Designing an antibody Fv against a Rhizobium DUF6894 protein

The most distinctive residue of this site is an arginine at the far end of a helix rich in acidic and hydrophobic side chains. Beside the helix lie nonpolar strand residues and an acidic loop. The target is the DUF6894 domain-containing protein of Rhizobium rosettiformans, possibly just one domain of it.

Target sequence: MFYFDIRTEVCTIPDVEGIFMPTADHAIREAQLAARDMVIEAIMRETAIDGTTIEVRDEAGNIVEAVPLTSVIKFGHPHSASGT

Starting Fv: VH: QVQLQESGPGLVKPSETLSLTCAVSGYSVLNGHYWGWIRQPPGKGLEWIGSIQLLGYTYYNPSLKSRVTISVDTSKNQFSLKLSSVTAADTAVYYCAGGNFFRRGGLNWGQGTLVTVSS VL: QSVLTQPPSVSAAPGQKVTISCSGSSSNIEDDPVSWYQQLPGTAPKLLIYDDNKRASGIPDRFSGSKSGTSATLGITGLQTGDEADYYCGTFDRRFTLVFGGGTKLEIK

The two are predicted to dock like this:
């Protein structure tokens, strides 16, 4: 059983329902897919993507992964470093 | 366990506004769920009216878009439907529904409430 | 006119199996998760299958879902008289618009 809490700049919305998934890797993948969908919605609505983060939690309450929305965006050379 | 309950008038006069609320229990209305309204005219199929999606943006059935408003009342943990300028064609069972987007689709449904549009 | 196409009805005897098809397009079934709902007479729809092939809690394994391309299928084996209902497929169109099939009436004869 895994739980998907949504942490925003103002609060954390706990997942009290939980979802059965066979492994932590499966739960992490689902969190990544959900983050992607939230990014797509923000892009379609032309709104800012803030520091919202999906926190994957196991039955013992341990955070097994944190997935920031920005982590699912791949940039070419995000730092644009000139010779570093 | 998310539980959903529709409420509102069962009879609405033509040209008036149909107004329904959905009480959400067991879960916060300010979460990552889809919250929406579906209707079913007597003896017919399901028709999506509209929903509030992942970041709180509303999406409406294009055939109804000019007449529909869906909103959230965080203080009451509810969301609502307003459908303006109703006619007899708007007579249906109205369902509220919600889906956990981490389950990738799938809706939990309220029990439904019949709304009759009649003078 | 529903966006997703289902046969209007299917029938079978108790103990047999049926499949119910749901045909859509690349803008919905192909790219978005498909769900199936059972609606018994006079009741709200009940979730059977989500994410193409995952059973909802409490749904027996004689209910199954599959998807290939722009088409989805609900399978029901070991038919019982209590399975007589309307069955709907549902999915998203272009991620954000919810669409349903026209429904399939299952008759147990």
């Amino acid at each position: 059983m895994f739980y998907f809490d949504i942490r925003t700049e103002v609060c954390t919305i706990p997942d009290v329902e939980g979802i059965f998934m066979p492994t932590a890797d499966h739960a992490i993948r689902e969190a990544q897919l959900a983050a992607r969908d939230m990014v797509i919605e923000a892009i379609m609505r032309e709104t800012a993507i803030d520091g919202t983060t999906i926190e994957v939690r196991d039955e013992a309450g341990n955070i097994v992964e944190a997935v920031p929305l920005t982590s699912v965006i791949k940039f070419g050379h995000p730092h644009s470093a000139s010779g570093t | 366990q998310v539980q959903l309950q529709e409420s509102g008038p069962g009879l609405v006069k033509p040209s008036e506004t149909l107004s329904l609320t959905c009480a959400v229990s067991g879960y916060s209305v300010l979460n990552g769920h889809y919250w929406g309204w579906i209707r079913q005219p007597p003896g017919k199929g399901l028709e999506w009216i509209g929903s509030i999606q992942l970041l709180g943006y509303t999406y409406y059935n294009p055939s109804l878009k000019s007449r529909v408003t869906i909103s959230v009342d965080t203080s009451k943990n509810q969301f609502s439907l307003k459908l303006s300028s109703v006619t007899a064609a708007d007579t249906a069972v109205y369902y509220c529904a919600g889906g956990n987007f981490f389950r990738r689709g799938g809706l939990n449904w309220g029990q439904g409430t019949l709304v009759t549009v009649s003078s | 006119q529903s966006v997703l196409t289902q046969p209007p009805s299917v029938s079978a005897a108790p103990g047999q199996k049926v499949t119910i098809s749901c045909s859509g397009s690349s803008s919905n079934i192909e790219d978005d998760p498909v769900s199936w709902y059972q609606q018994l007479p006079g009741t709200a729809p009940k979730l059977l299958i989500y994410d193409d092939n995952k059973r909802a809690s409490g749904i027996p394994d004689r209910f199954s879902g599959s998807k290939s391309g722009t088409s989805a299928t609900l399978g029901i084996t070991g038919l019982q008289t209590g399975d007589e209902a309307d069955y709907y497929c549902g999915t998203f169109d272009r991620r954000f618009t919810l669409v349903f099939g026209g429904g399939t009436k299952l008759e147990i004869k």

All structures here are computer models, and every effect on binding is predicted from them rather than measured. HC and LC mark the antibody's heavy and light chains, each numbered sequentially.

At the start, HC Tyr57 and Tyr59 in CDR-H2 lie against target Arg45. HC Phe102 in CDR-H3 sits among target Phe4, Ala34 and Ile54, while CDR-L3 meets the helix around target Asp37 and Ile40.

1. The HC Gly32Gln, Gln53His, Gly106Ala variant looks like a better binder than the starting design in the prediction. In CDR-H2, HC Gln53 only grazes target Glu41, whereas histidine lies against it and hydrogen-bonds, a sensible pairing with a carboxylate. HC Gln32 and Ala106 make little or no contact. Elsewhere, HC Arg103 gains a salt bridge to target Glu17, and HC Tyr27 loses its hydrogen bond to target Asp15. No substitution can be credited alone, and all three enter the working design.

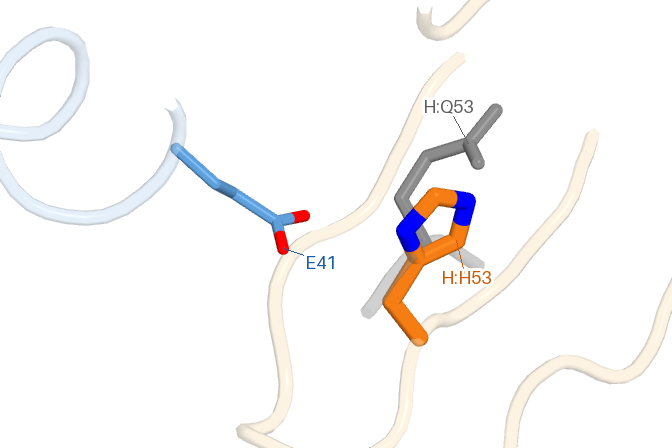
HC Gln53His beside target Glu41, with the old side chain gray, the new one orange and target residues blue. In every panel, a dashed line is a polar contact in that particular model; the description keeps to bonds found in a majority of the models.

2. With HC His53Asn and Tyr59Phe, predicted affinity worsens. Asparagine keeps the hydrogen bond to target Glu41 but loses the ring's packing. Phenylalanine, lacking a hydroxyl, gives up its hydrogen bond to that glutamate and also leaves target Arg45. Either loss could contribute, and the working design stays unchanged.

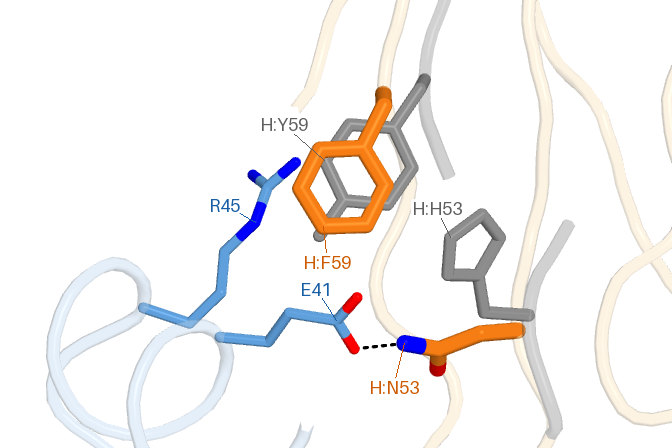
HC Tyr59Phe and His53Asn with target Glu41 and Arg45.

3. Following HC Gln32Arg, HC Arg103Pro and LC Ala56Pro, the modelled complex is much less stable. No reliable pose emerges, so only the old contacts offer clues. Proline cannot reproduce HC Arg103's salt bridge to target Glu17, and it may distort CDR-H3 where it rests on target Ile19. The other two positions had little or no contact. All three substitutions are dropped.

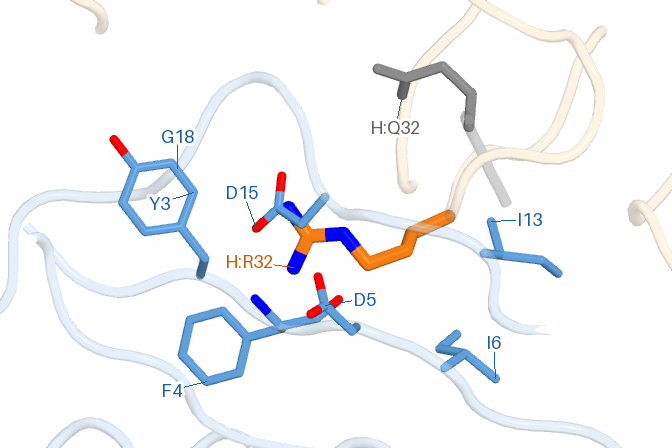
HC Gln32Arg, overlaid on the earlier pose, near target Phe4, Ile6, Ile13 and Asp15.

4. The HC Tyr57His, Tyr59Arg, Asn100Arg variant is predicted to bind far worse than the working design. Its placement is too uncertain to read. HC Tyr57 had covered target Glu41, Ala42, Arg45 and Thr47, with HC Tyr59 alongside, while HC Asn100 only brushed target Asp15. Replacing both tyrosines plausibly disrupts the hold on the helix end, and the set is discarded.

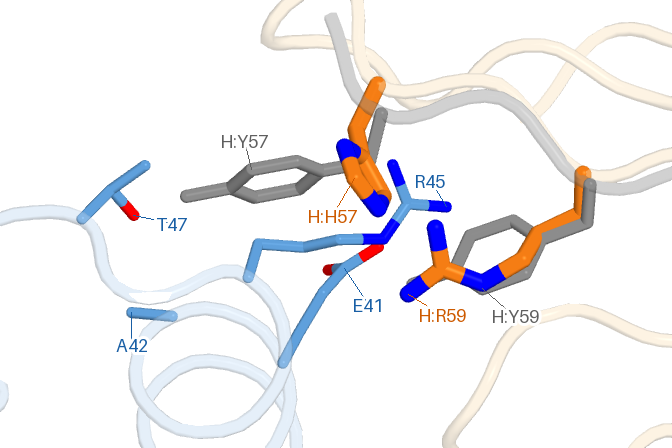
HC Tyr57His and Tyr59Arg, overlaid on the earlier pose, with target Glu41, Ala42, Arg45 and Thr47.

5. For HC Tyr27Ile with Tyr57His, computed affinity drops. In CDR-H1, isoleucine scarcely reaches the loop where tyrosine lay on target Val16 and Glu17. HC His57 retains most of the old packing but loses target Ala42 and the hydrogen bond to target Thr47. The salt bridge from HC Arg103 to target Glu17 also goes. Shorter side chains seem to cover these surfaces less well, and both tyrosines stay.

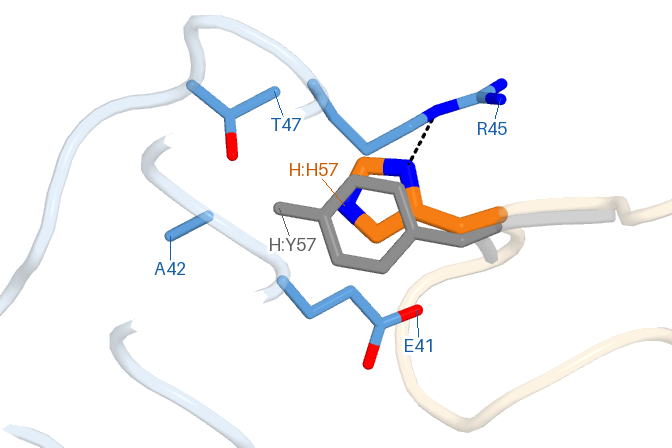
HC Tyr57His with target Glu41, Ala42, Arg45 and Thr47.

6. After HC Arg103Leu and LC Phe96Gly, the predicted complex is far less stable, with no trustworthy pose. Leucine removes the charge facing target Glu17, and glycine removes the CDR-L3 ring that covered target Ile40, Glu41 and Met44. Separate parts of the interface change at once, so the blame cannot be divided. Neither substitution is kept.

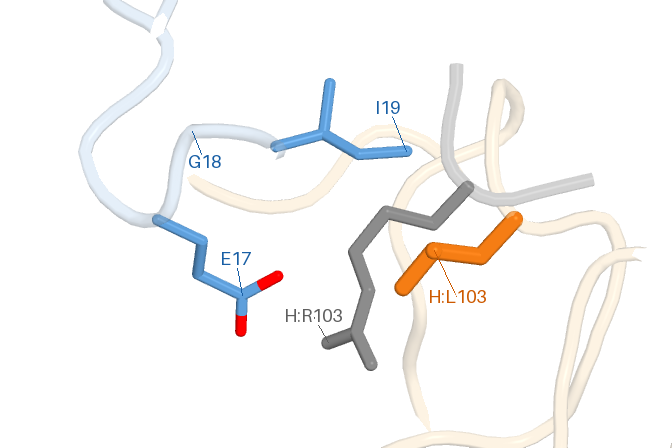
HC Arg103Leu with target Glu17, Gly18 and Ile19.

7. The HC Tyr59Gln, Arg103Leu variant looks like a much weaker binder in the model. Again there is no dependable pose. The tyrosine ring on target Glu41 and Arg45 is gone, as is the arginine beside target Glu17. Three variants lacking HC Arg103 have now fared this way, which suggests it matters, though each carries other changes. The working design stands.

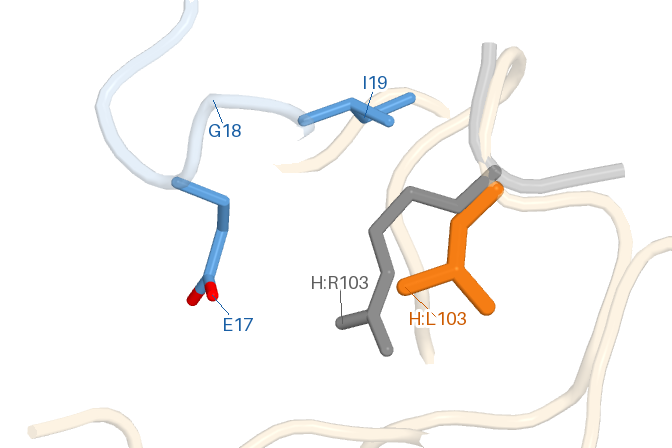
HC Arg103Leu beside the loop of target Glu17, Gly18 and Ile19.

8. With HC Tyr57Leu and Phe102Ala, expected affinity falls sharply, and the Fv cannot be placed with confidence. HC Phe102 had filled the hydrophobic patch of target Phe4, Ile6, Ala34 and Ile54, which a methyl group is probably too small to cover. Leucine also lacks the hydroxyl that bonded to target Thr47. Both aromatics are retained.

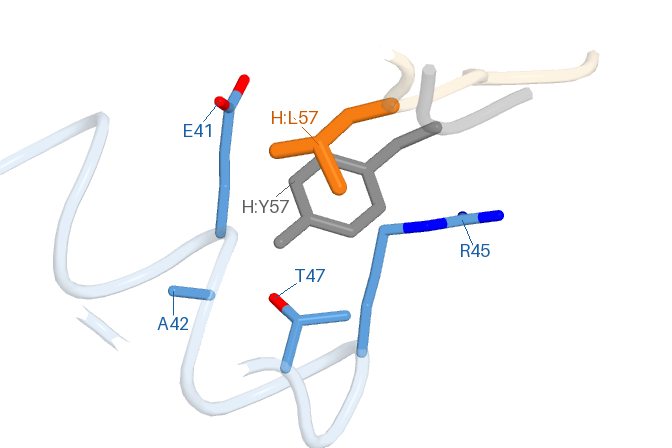
HC Tyr57Leu with target Glu41, Ala42, Arg45 and Thr47.

9. Following HC Tyr27Trp, Asn31Leu, Gln32Pro and Tyr57Asn, the computed complex is less stable. HC Trp27 keeps target Glu17 but loses Val16, and HC Leu31 forfeits a hydrogen bond to the backbone of target Pro14. HC Pro32 picks up target Ile6 and Ile13, but HC His33 and Leu54 lose them, respectively. HC Asn57 hydrogen-bonds to target Glu41 while leaving Ala42 and Thr47. The gains apparently fail to cover the losses, so nothing carries forward.

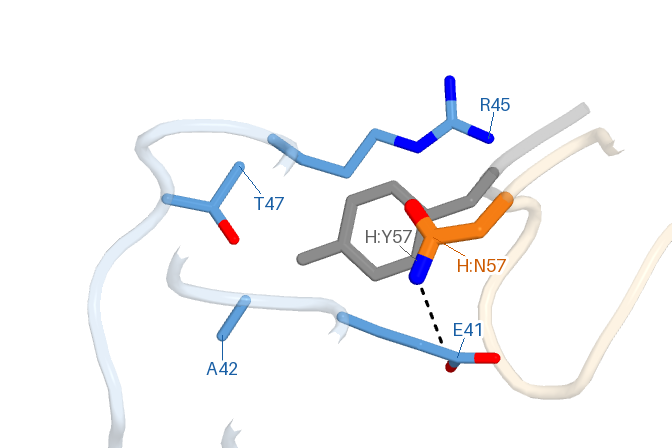
HC Tyr57Asn with target Glu41, Ala42, Arg45 and Thr47.

10. The HC Tyr57Ser, Tyr59Thr, Phe102Trp, Asn108Leu variant is predicted to be a worse binder than the working design. HC Ser57 reaches only target Arg45, while HC Thr59 and Leu108 make no lasting contact. HC Trp102 still occupies the hydrophobic patch, minus target Ile6. Lost coverage of the helix end is a likely cost, leaving tryptophan's own effect unresolved. The set is dropped.

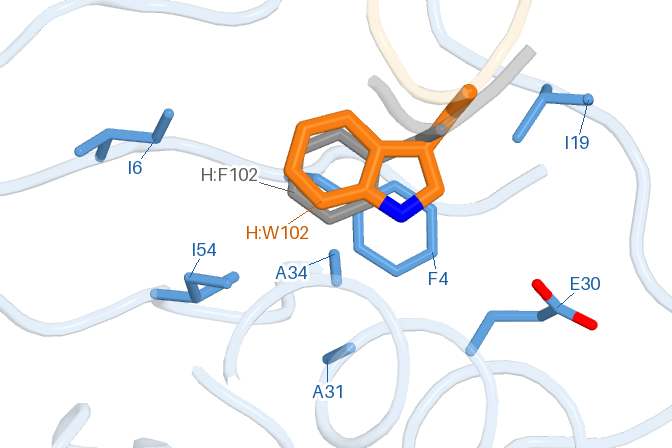
HC Phe102Trp among target Phe4, Ile6, Ala34 and Ile54.

11. With HC Tyr59Lys and LC Leu98Trp, predicted affinity improves. The contacts do not really explain it: lysine loses the tyrosine's interactions with target Glu41 and Arg45, and LC position 98 has no steady contact before or after. The one gain is HC Phe102 reaching target Ala31. A positive charge near the acidic helix, or altered loop support, might help. Both join the working design, so tyrosine at HC 59 appears dispensable.

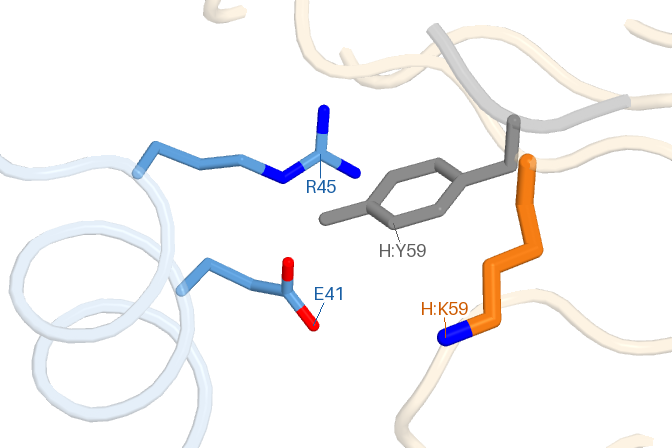
HC Tyr59Lys with target Glu41 and Arg45.

12. After HC Phe101Val and LC Arg94Lys, the modelled complex is less stable. Valine only skims target Ile6 and Met38, where phenylalanine packed. LC Arg94 had formed salt bridges to target Glu30 and Asp37 and leaned on Leu33, and of these lysine keeps only Asp37. Arginine's broad guanidinium probably spans two acids more easily. Neither substitution is adopted.

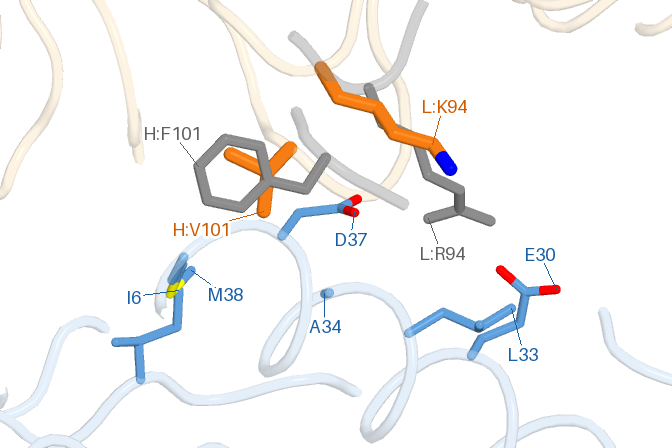
LC Arg94Lys and HC Phe101Val with target Ile6, Glu30, Leu33, Asp37 and Met38.

13. The LC Lys54Arg, Ala56Lys variant looks like a better binder in the prediction. In CDR-L2, LC Lys54 hardly met the target loop, but arginine packs on target Ile19 and hydrogen-bonds to the backbone of Phe20. LC Lys56 makes no steady contact, so the arginine is the likelier contributor, though it is not tested alone. LC Arg95 also ends up near the like-charged target Arg45. Both substitutions are kept.

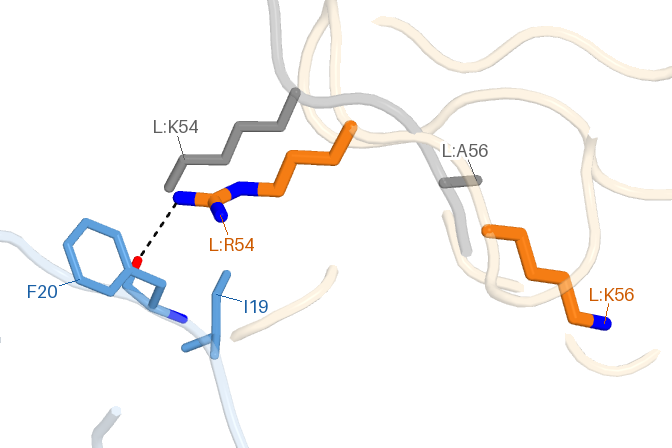
LC Lys54Arg and Ala56Lys with target Ile19 and Phe20.

14. For HC Leu55Asp and Thr58Ser with LC Tyr50Phe and Arg95Leu, computed affinity worsens greatly. The pose shifts. HC Asp55 trades packing on target Met38 for a salt bridge to Arg45, while HC Ser58 loses the backbone hydrogen bond to that arginine. LC Leu95 keeps target Met44 but cannot pair with Glu41, and HC Tyr57 comes off target Glu41 and Thr47. Framework position LC 50 has no steady contact either way. A few new contacts elsewhere seem not to compensate, and all four are discarded.

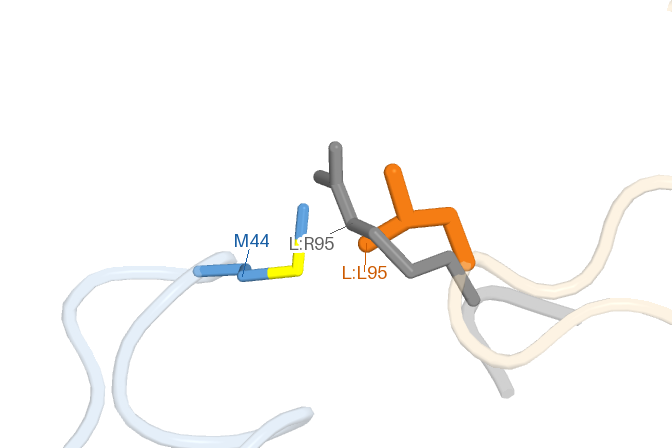
LC Arg95Leu with target Met44, the old binder overlaid on the new pose.

15. Following HC Leu30Ser, Thr58Asp and Gly99Ala with LC Arg54Trp, the predicted complex is more stable. HC Asp58 keeps the backbone hydrogen bond to target Arg45 and adds a salt bridge. LC Trp54 exchanges arginine's contacts for aromatic packing on target Phe20. HC Ser30 and Ala99 make little or no contact. The pose shifts, with HC Gln32 now bonding to the backbone of target Phe4 and HC Tyr57 losing its contact with target Arg45 and its bond to Thr47. Credit cannot be separated, and all four are kept.

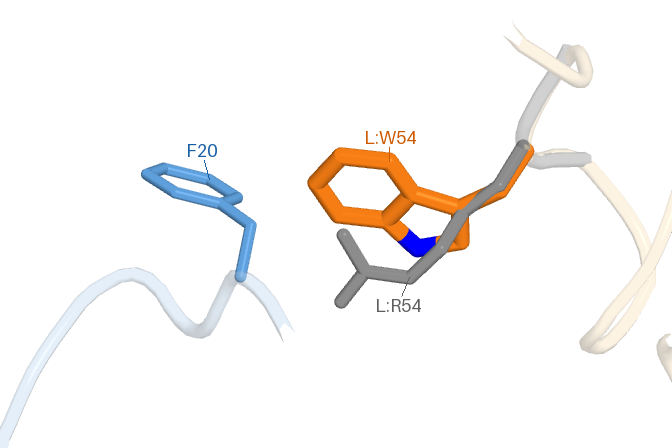
LC Arg54Trp with target Phe20, the old binder overlaid on the new pose.

That variant is the best overall, predicted to bind far better than the start, with a confidently modelled interface.

Final Fv: VH: QVQLQESGPGLVKPSETLSLTCAVSGYSVSNQHYWGWIRQPPGKGLEWIGSIHLLGYDKYNPSLKSRVTISVDTSKNQFSLKLSSVTAADTAVYYCAGANFFRRGALNWGQGTLVTVSS VL: QSVLTQPPSVSAAPGQKVTISCSGSSSNIEDDPVSWYQQLPGTAPKLLIYDDNWRKSGIPDRFSGSKSGTSATLGITGLQTGDEADYYCGTFDRRFTWVFGGGTKLEIK

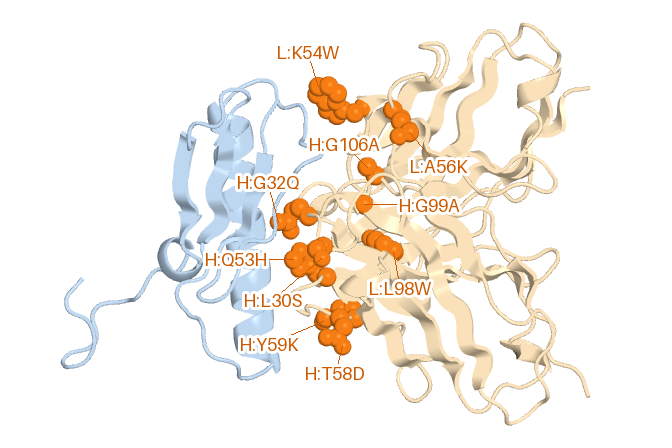
The final complex, target pale blue and binder pale orange, with side chains that differ from the start as orange spheres.

So what does this target want? The predictions favor aromatics on its hydrophobic surfaces: HC Phe101 and Phe102 over target Phe4, Ile6, Ala34, Met38 and Ile54, HC Tyr57 and LC Phe96 along the helix, and HC Tyr27 and LC Trp54 on the loop. They favor positive charges facing target Asp37 and Glu41, supplied in the final model by LC Arg94, LC Arg95, HC Arg104 and HC Lys59. HC Arg103 and hydrogen-bonding residues at HC 31, 32 and 100 engage the loop.

An acid facing target Arg45 appears in the best design at HC 58, but one at HC 55 came with a large predicted loss, so placement probably matters. The predictions argue against shrinking those aromatics or removing the charge from HC Arg103 or LC Arg95. Since every variant combines substitutions, each of these preferences remains an inference.